Scientist: The target is a diguanylate cyclase from Pseudomonadota, possibly just one domain of it: MNRTEQFRLLAKYNEWMNLKLYEAAASLPAEARQAERGAFFGSLHGTLQHIVAADTIWLRRFGSHARFADVLADCTALPQPPSLQGEEMEFEAMRARRVFLDRQILQWTDALGEDDLDQTLQYRSMNGSPGSRPMDGLLLHFFNHQTHHRGQATTLLSQAGADVGATDLLILVADI

The starting nanobody, numbered sequentially like the target, is: EVQLVESGGGLVQAGGSLRLSCVASGITSRLLIMAWYRQPPGNERDWVATIYDDWIDYADSVKGRFTVSRDNAKNTLYLQMNSLEPEDTATYYCWDLLNSIWGQGTLVTVSS

Predicted structure:
């Protein structure tokens, strides 16, 4: 499995998990999603909102590269999140945003070539500091960050009595 | 700039039907992620339905009675409302999630 195939697998896993997480979250009352539980971003809602904000920030950065400007044009059209916590979003608007982002990520990773992954992305952090990093390392960060915070979200869901189901990437890896 | 214009509201008896339209005009080329919201008199806006390609979701209170659809060639979003109840009385708004733009609203009044 080459690098582009690995990132396509991670994009599929990302969508698969987000559909299940949001289905489980939708089964809870709004008060349960918003309850302060001491998580890194406070609540289940805050955790999901952070993932959406961080993904939006990164997809806008990736879309600023000439190679991806067309395929990510709809992501770069999104407003810049005001903070790492993101803008306040009503749950159903956030869910629709998540579905949109996941489909953008799938189409973006389908367009990836191996040569793209050797390029450097130049970008600015939220405080305006310049960044310059290898594309493949940034894609690793992008998907790893989502999985890290989804782990927090699945714990919060389980504690609230909601069942997410299977979470193993292995399920999507072909049995040879 | 994008403008959203809702139409098709009016007075209807309980059990009746209405079809709302939302026409997008201006500089944007297409409707990607669109939603219907409603604001009952004296209350906050409530989510009604979202459409993004083949992904469609409805609020429990309208599921089975309301249908959202769109015609991309006309940049138009539709809400077909059947089996209307007095509780459906509200100003209905369309919302473009990508551009963060609301329409001006169309009033639906359902009489008993």
């Amino acid at each position: 499995m080459n690098r582009t195939e690995q990132f396509r697998l991670l994009a599929k896993y990302n969508e698969w998990m987000n559909l299940k997480l949001y289905e489980a979250a939708a089964s809870l009352p709004a008060e349960a999603r918003q309850a302060e539980r001491g998580a890194f971003f406070g609540s289940l809602h805050g955790t999901l909102q952070h993932i959406v904000a961080a993904d939006t920030i990164w997809l806008r950065r990736f879309g600023s590269h000439a190679r991806f400007a067309d395929v990510l044009a709809d992501c770069t059209a999104l407003p810049q999140p005001p903070s790492l916590q993101g803008e306040e979003m009503e749950f159903e608007a956030m869910r629709a945003r998540r579905v949109f982002l996941d489909r953008q990520i799938l189409q973006w990773t389908d367009a990836l070539g191996e040569d793209d992954l050797d390029q450097t992305l130049q970008y600015r952090s939220m405080n305006g500091s310049p960044g310059s990093r290898p594309m493949d390392g940034l894609l690793l960060h992008f998907f790893n960050h989502q999985t890290h915070h989804r782990g927090q979200a699945t714990t919060l869901l389980s504690q609230a009595g909601a069942d997410v189901g299977a979470t193993d990437l292995l399920i999507l890896v072909a049995d040879i | 700039e994008v403008q959203l214009v809702e139409s098709g509201g009016g007075l209807v008896q309980a059990g009746g039907s209405l079809r709302l339209s939302c026409v997008a005009s201006g500089i944007t080329s297409r409707l990607l992620i669109m939603a219907w919201y409603r604001q009952p008199p004296g209350n906050e806006r409530d989510w009604v339905a979202t459409i993004y390609d083949d992904w469609i979701d409805y609020a429990d209170s309208v599921k089975g009675r309301f249908t959202v659809s769109r015609d991309n060639a006309k940049n138009t979003l539709y809400l077909q409302m059947n089996s209307l109840e007095p509780e459906d009385t509200a100003t209905y708004y369309c919302w473009d999630l990508l551009n963060s733009i609301w329409g001006q609203g169309t009033l639906v009044t359902v009489s008993s």

Colleague: Every structure and binding outcome here is computed, not measured.

Scientist: What happens with R30T in CDR1 and T50W in CDR2?

Colleague: That candidate ranks far worse than the start, our reference. Binder Arg30 forms a salt bridge with target Asp74, which threonine cannot keep, and tryptophan adds bulk where Thr50 only grazes target Ala96. No reliable pose emerges, so either mutation could be responsible.

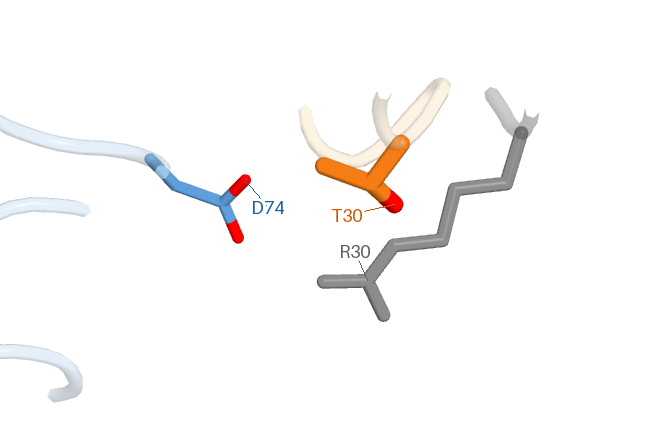
R30T laid onto the earlier pose near target Asp74, with the old side chain gray, the new one orange and target residues blue. In every panel, a dashed line is a polar contact in that particular model; the text counts only contacts that most of the models share.

Scientist: How about I33F in CDR1, with Y52E and D57H in CDR2?

Colleague: Predicted affinity is far lower, and the placement is uncertain. In the reference, binder Ile33 and Tyr52 lie against target Phe100, while Asp57 pairs with target Arg95. Putting a charge beside that aromatic ring may be costly, but the mutations aren't separated.

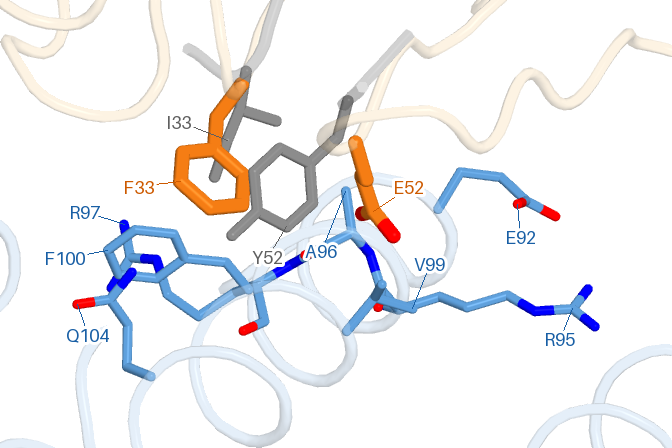
Y52E and I33F laid onto the earlier pose, near target Ala96, Val99 and Phe100.

Scientist: And R30D, D54S and L97S, one in each CDR?

Colleague: This ranks far worse, without a trustworthy pose. The mutations remove the side chains that form salt bridges to target Asp74 and Arg103, along with the CDR3 leucine resting on target Ala93 and Arg97. Binder Asp30 would also face a like charge.

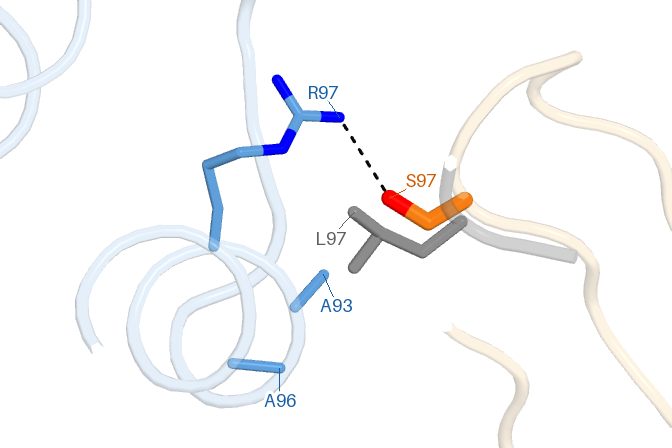
L97S with target Ala93, Ala96 and Arg97.

Scientist: What does D53Q do in CDR2?

Colleague: It ranks better and becomes the reference. Binder Asp53 hardly reaches target Arg103, whereas Gln53 hydrogen-bonds to it. The longer side chain probably brings an acceptor within range, which seems more useful here than a negative charge.

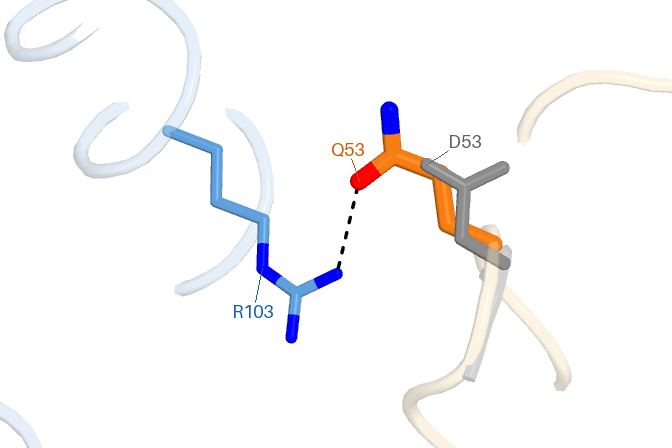
D53Q beside target Arg103.

Scientist: Suppose that position then takes Q53H?

Colleague: Predicted affinity is much lower. Histidine only brushes target Arg103, and binder Trp55 loses contact with target Arg95. A rigid ring presumably cannot place an acceptor where flexible glutamine does.

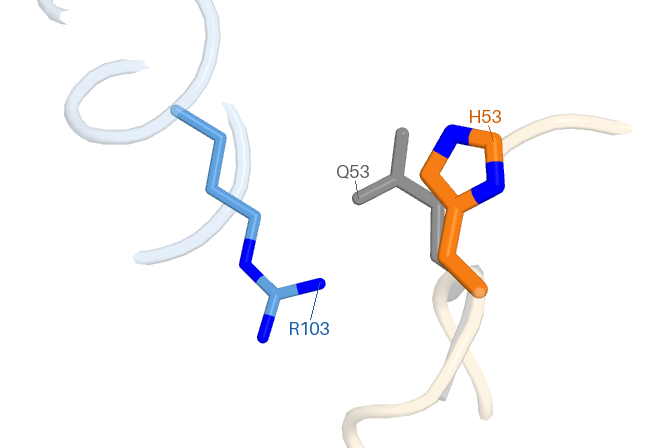
Q53H beside target Arg103.

Scientist: What about T50L and W55Y, both in CDR2?

Colleague: They rank far worse, and no dependable pose is found. Binder Trp55 covers target Arg95, Ala96 and Val99 in the reference. Tyrosine offers less nonpolar surface, and leucine may crowd the spot beside Ala96; either could matter.

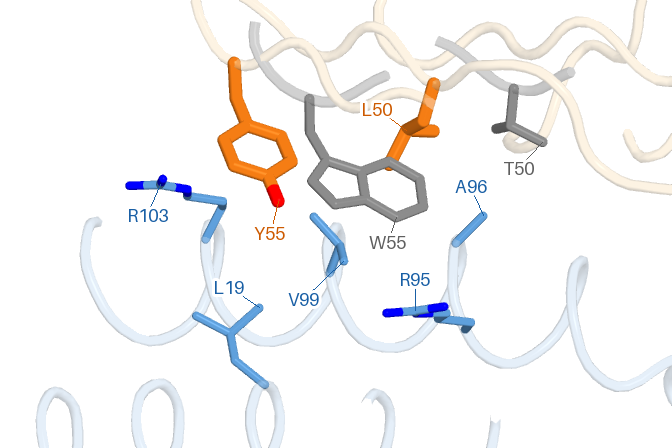
W55Y and T50L with target Arg95, Ala96, Val99 and Arg103.

Scientist: How does swapping the CDR1 neighbours, L32I and I33L, fare?

Colleague: Predicted affinity is higher, so both are carried forward. Binder residue 32 shifts from target Asp74 to Phe100, and Leu33 touches Ala96 as well as Phe100, although binder Trp55 loses target Arg95. These residues are isomers, which suggests that branching improves the fit around the ring.

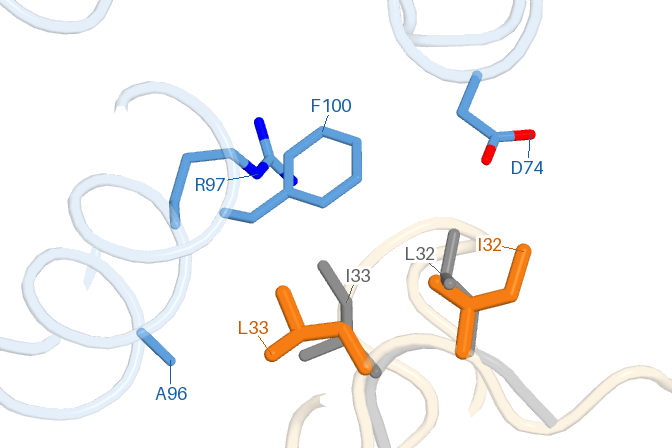
L32I and I33L near target Asp74, Ala96 and Phe100.

Scientist: What comes of D54Y in CDR2 with L97M in CDR3?

Colleague: The candidate ranks far worse, with its position unresolved. Tyrosine cannot reproduce binder Asp54's salt bridge to target Arg103. Methionine replaces a leucine that sits against target Ala93 and hydrogen-bonds through its backbone to target Arg97. I suspect the lost charge, but nothing isolates it.

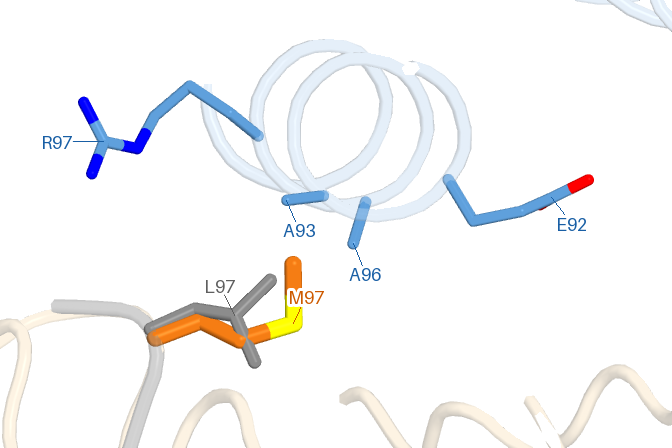
L97M laid onto the earlier pose, near target Ala93, Ala96 and Arg97.

Scientist: And I56K in CDR2 with N99R in CDR3?

Colleague: This pair ranks better and joins the reference. Neither position touches the target consistently, before or after, and binder Leu33 even loses target Phe100. Both mutations add positive charge, but the contacts don't explain the gain.

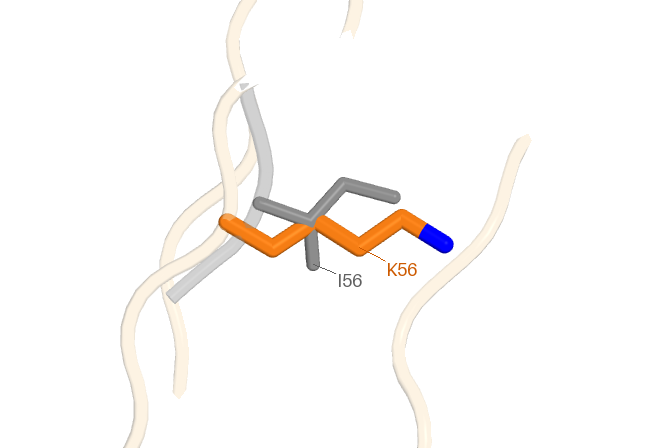
I56K, with no target residue close enough to draw.

Scientist: What if R30N is combined with T50M?

Colleague: Predicted affinity is far lower. Binder Asn30 has no lasting contact, so the salt bridge to target Asp74 is gone. Met50 reaches target Glu92 and Ala93, where threonine merely skimmed Ala96. Either that extra packing fails to compensate, or the larger side chain is itself a burden.

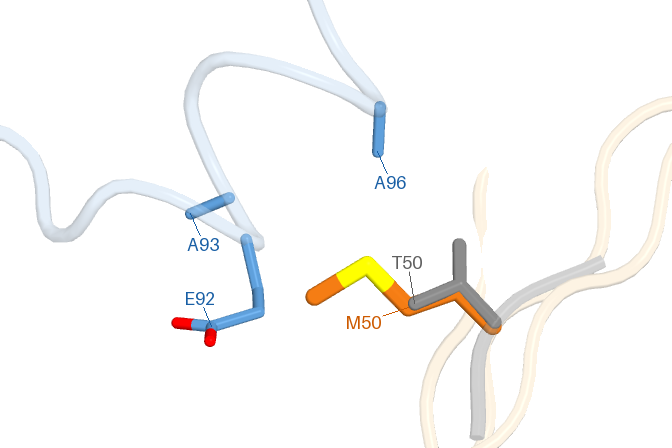
T50M with target Glu92, Ala93 and Ala96.

Scientist: Back in CDR1, what about I32L and L33K?

Colleague: They rank far worse, and the pose is unreliable. In the reference, binder Ile32 meets target Phe100 and Leu33 meets target Ala96. Leucine was tolerated at 32 earlier, so the likelier problem is lysine's charge on a nonpolar patch flanked by arginines.

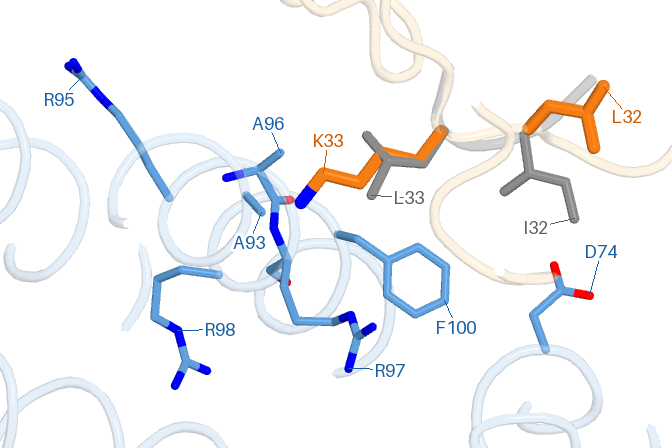
I32L and L33K laid onto the earlier pose, near target Ala96, Arg97 and Phe100.

Scientist: How do Y52M and D57Q in CDR2 do with L98W in CDR3?

Colleague: Much lower predicted affinity, with no settled placement. The binder gives up Tyr52's ring against target Val99, Phe100 and Arg103, and Asp57's salt bridge to target Arg95. Tryptophan may also be too large where Leu98 fits among target Leu78, Arg97 and Phe100.

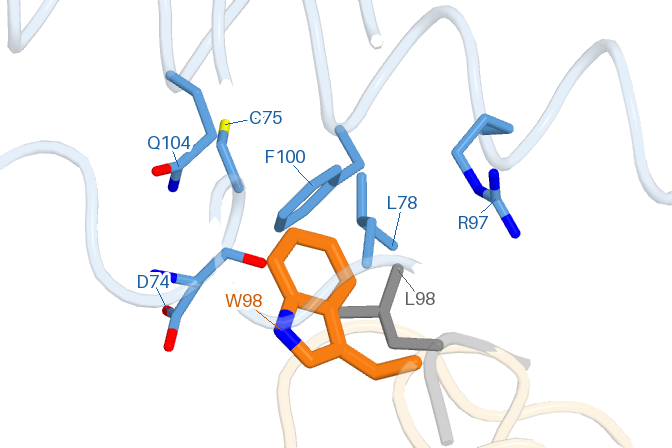
L98W laid onto the earlier pose, near target Leu78, Arg97 and Phe100.

Scientist: What about T28G in CDR1, plus L98V and S100A in CDR3?

Colleague: That candidate ranks better and is the new reference. Binder Val98 keeps target Leu78 and Phe100 while trading Arg97 for Ala77. Binder Leu33 regains Phe100, and Tyr52 loses target Val99. Binder positions 28 and 100 make no stable contact either way, so valine's compact fit is a plausible cause, though an unproven one.

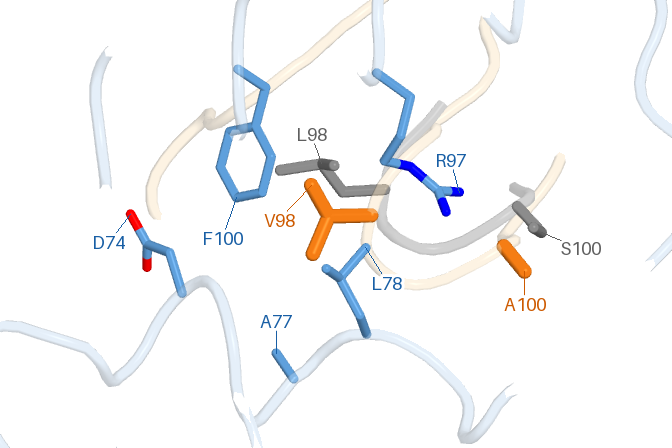
L98V and S100A, with target Ala77, Leu78, Arg97 and Phe100.

Scientist: And V98P by itself?

Colleague: It ranks far worse. Proline keeps only target Leu78, losing Ala77 and Phe100. Binder Leu33 also leaves Phe100, and binder Leu97 loses its backbone hydrogen bond to target Arg97. Proline's constrained backbone probably reshapes CDR3.

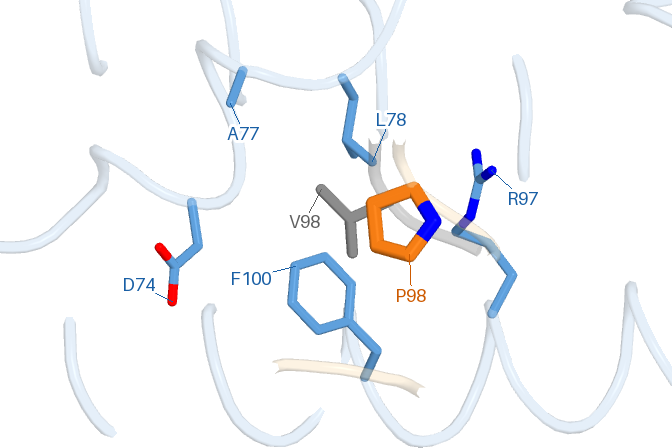
V98P near target Ala77, Leu78 and Phe100.

Scientist: What happens with Y52M, D54H and V98I?

Colleague: Predicted affinity is far lower, and the nanobody sits differently. Binder Tyr52's hydrogen bond to target Gln104 and Asp54's salt bridge to Arg103 disappear. Met52 now lies against target Asp74, Ala77, Leu78 and Phe100, His54 hydrogen-bonds to Asp74, and Ile98 moves to Pro79. The original CDR2 contacts may help set the orientation.

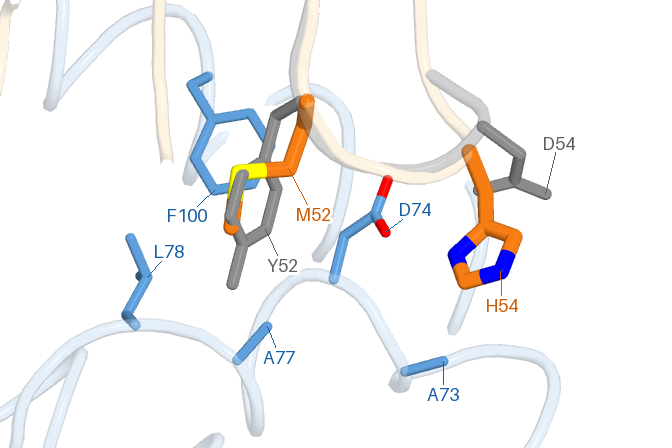
Y52M and D54H near target Asp74, Ala77, Leu78 and Phe100, with the old binder laid onto the new pose.

Scientist: How does Q53I compare?

Colleague: It ranks worse. Isoleucine's side chain cannot hydrogen-bond, and it scarcely meets target Arg103. Like aspartate and histidine at this binder position, it lacks the bond glutamine makes, which likely accounts for the drop.

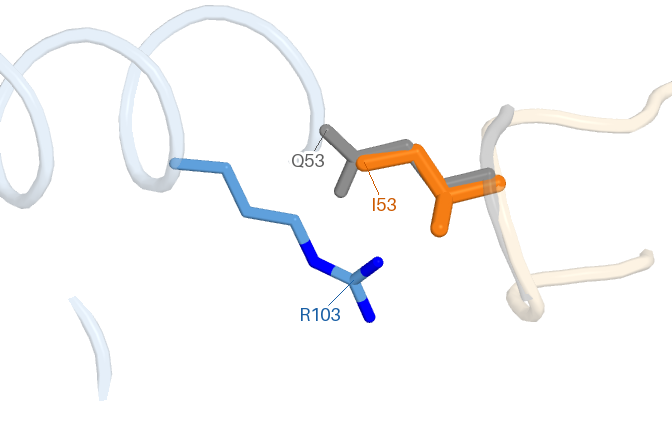
Q53I beside target Arg103.

Scientist: And V98D?

Colleague: Predicted affinity is much lower, and no credible pose remains. Binder Val98 nestles among target Ala77, Leu78 and Phe100. Aspartate is similar in size, but burying its charge there, near target Asp74, is probably expensive.

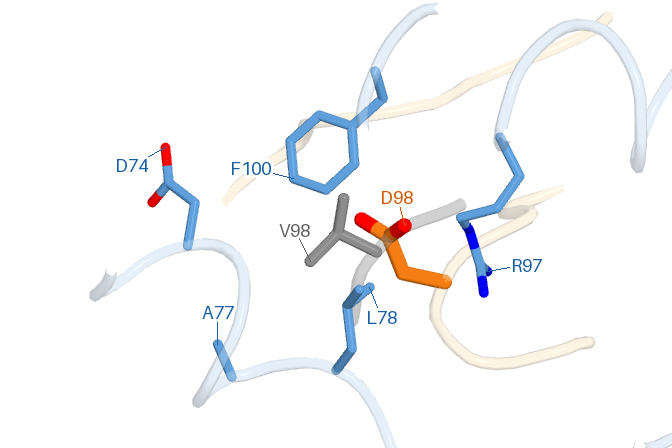
V98D with target Asp74, Ala77, Leu78 and Phe100.

Scientist: Which design comes out best overall?

Colleague: The one carrying T28G, L32I, I33L, D53Q, I56K, L98V, N99R and S100A. It ranks far better than the start, and its interface is predicted with confidence: EVQLVESGGGLVQAGGSLRLSCVASGIGSRLILMAWYRQPPGNERDWVATIYQDWKDYADSVKGRFTVSRDNAKNTLYLQMNSLEPEDTATYYCWDLVRAIWGQGTLVTVSS

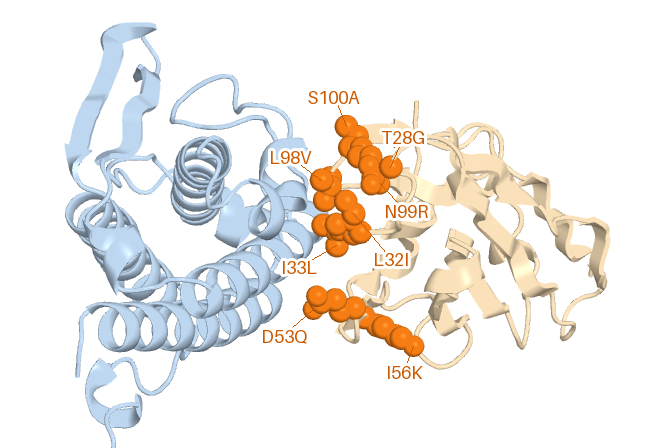
The final complex, with the target pale blue, the binder pale orange and the side chains that differ from the start as orange spheres.

Scientist: So what does this target want from a binder?

Colleague: The predictions favor nonpolar cover around target Phe100, supplied by binder Ile32, Leu33, Tyr52 and Val98. Position 98, which also meets target Ala77 and Leu78, suits a compact, branched hydrophobe. Binder Trp55 extends the cover over target Ala96 and Val99, and Leu97 over Ala93.

Around that patch, they favor matched polar partners: binder Arg30 for target Asp74, Tyr52 for Gln104, and both Asp54 and Gln53 for Arg103. Single mutations support glutamine at 53 most directly.

They disfavor proline or aspartate at binder position 98, and histidine or isoleucine at 53. Candidates that enlarge Thr50, put a charge at 33, or replace Arg30, Tyr52 or Asp54 also rank far worse, though those mutations always come with others, so the case against each is less certain.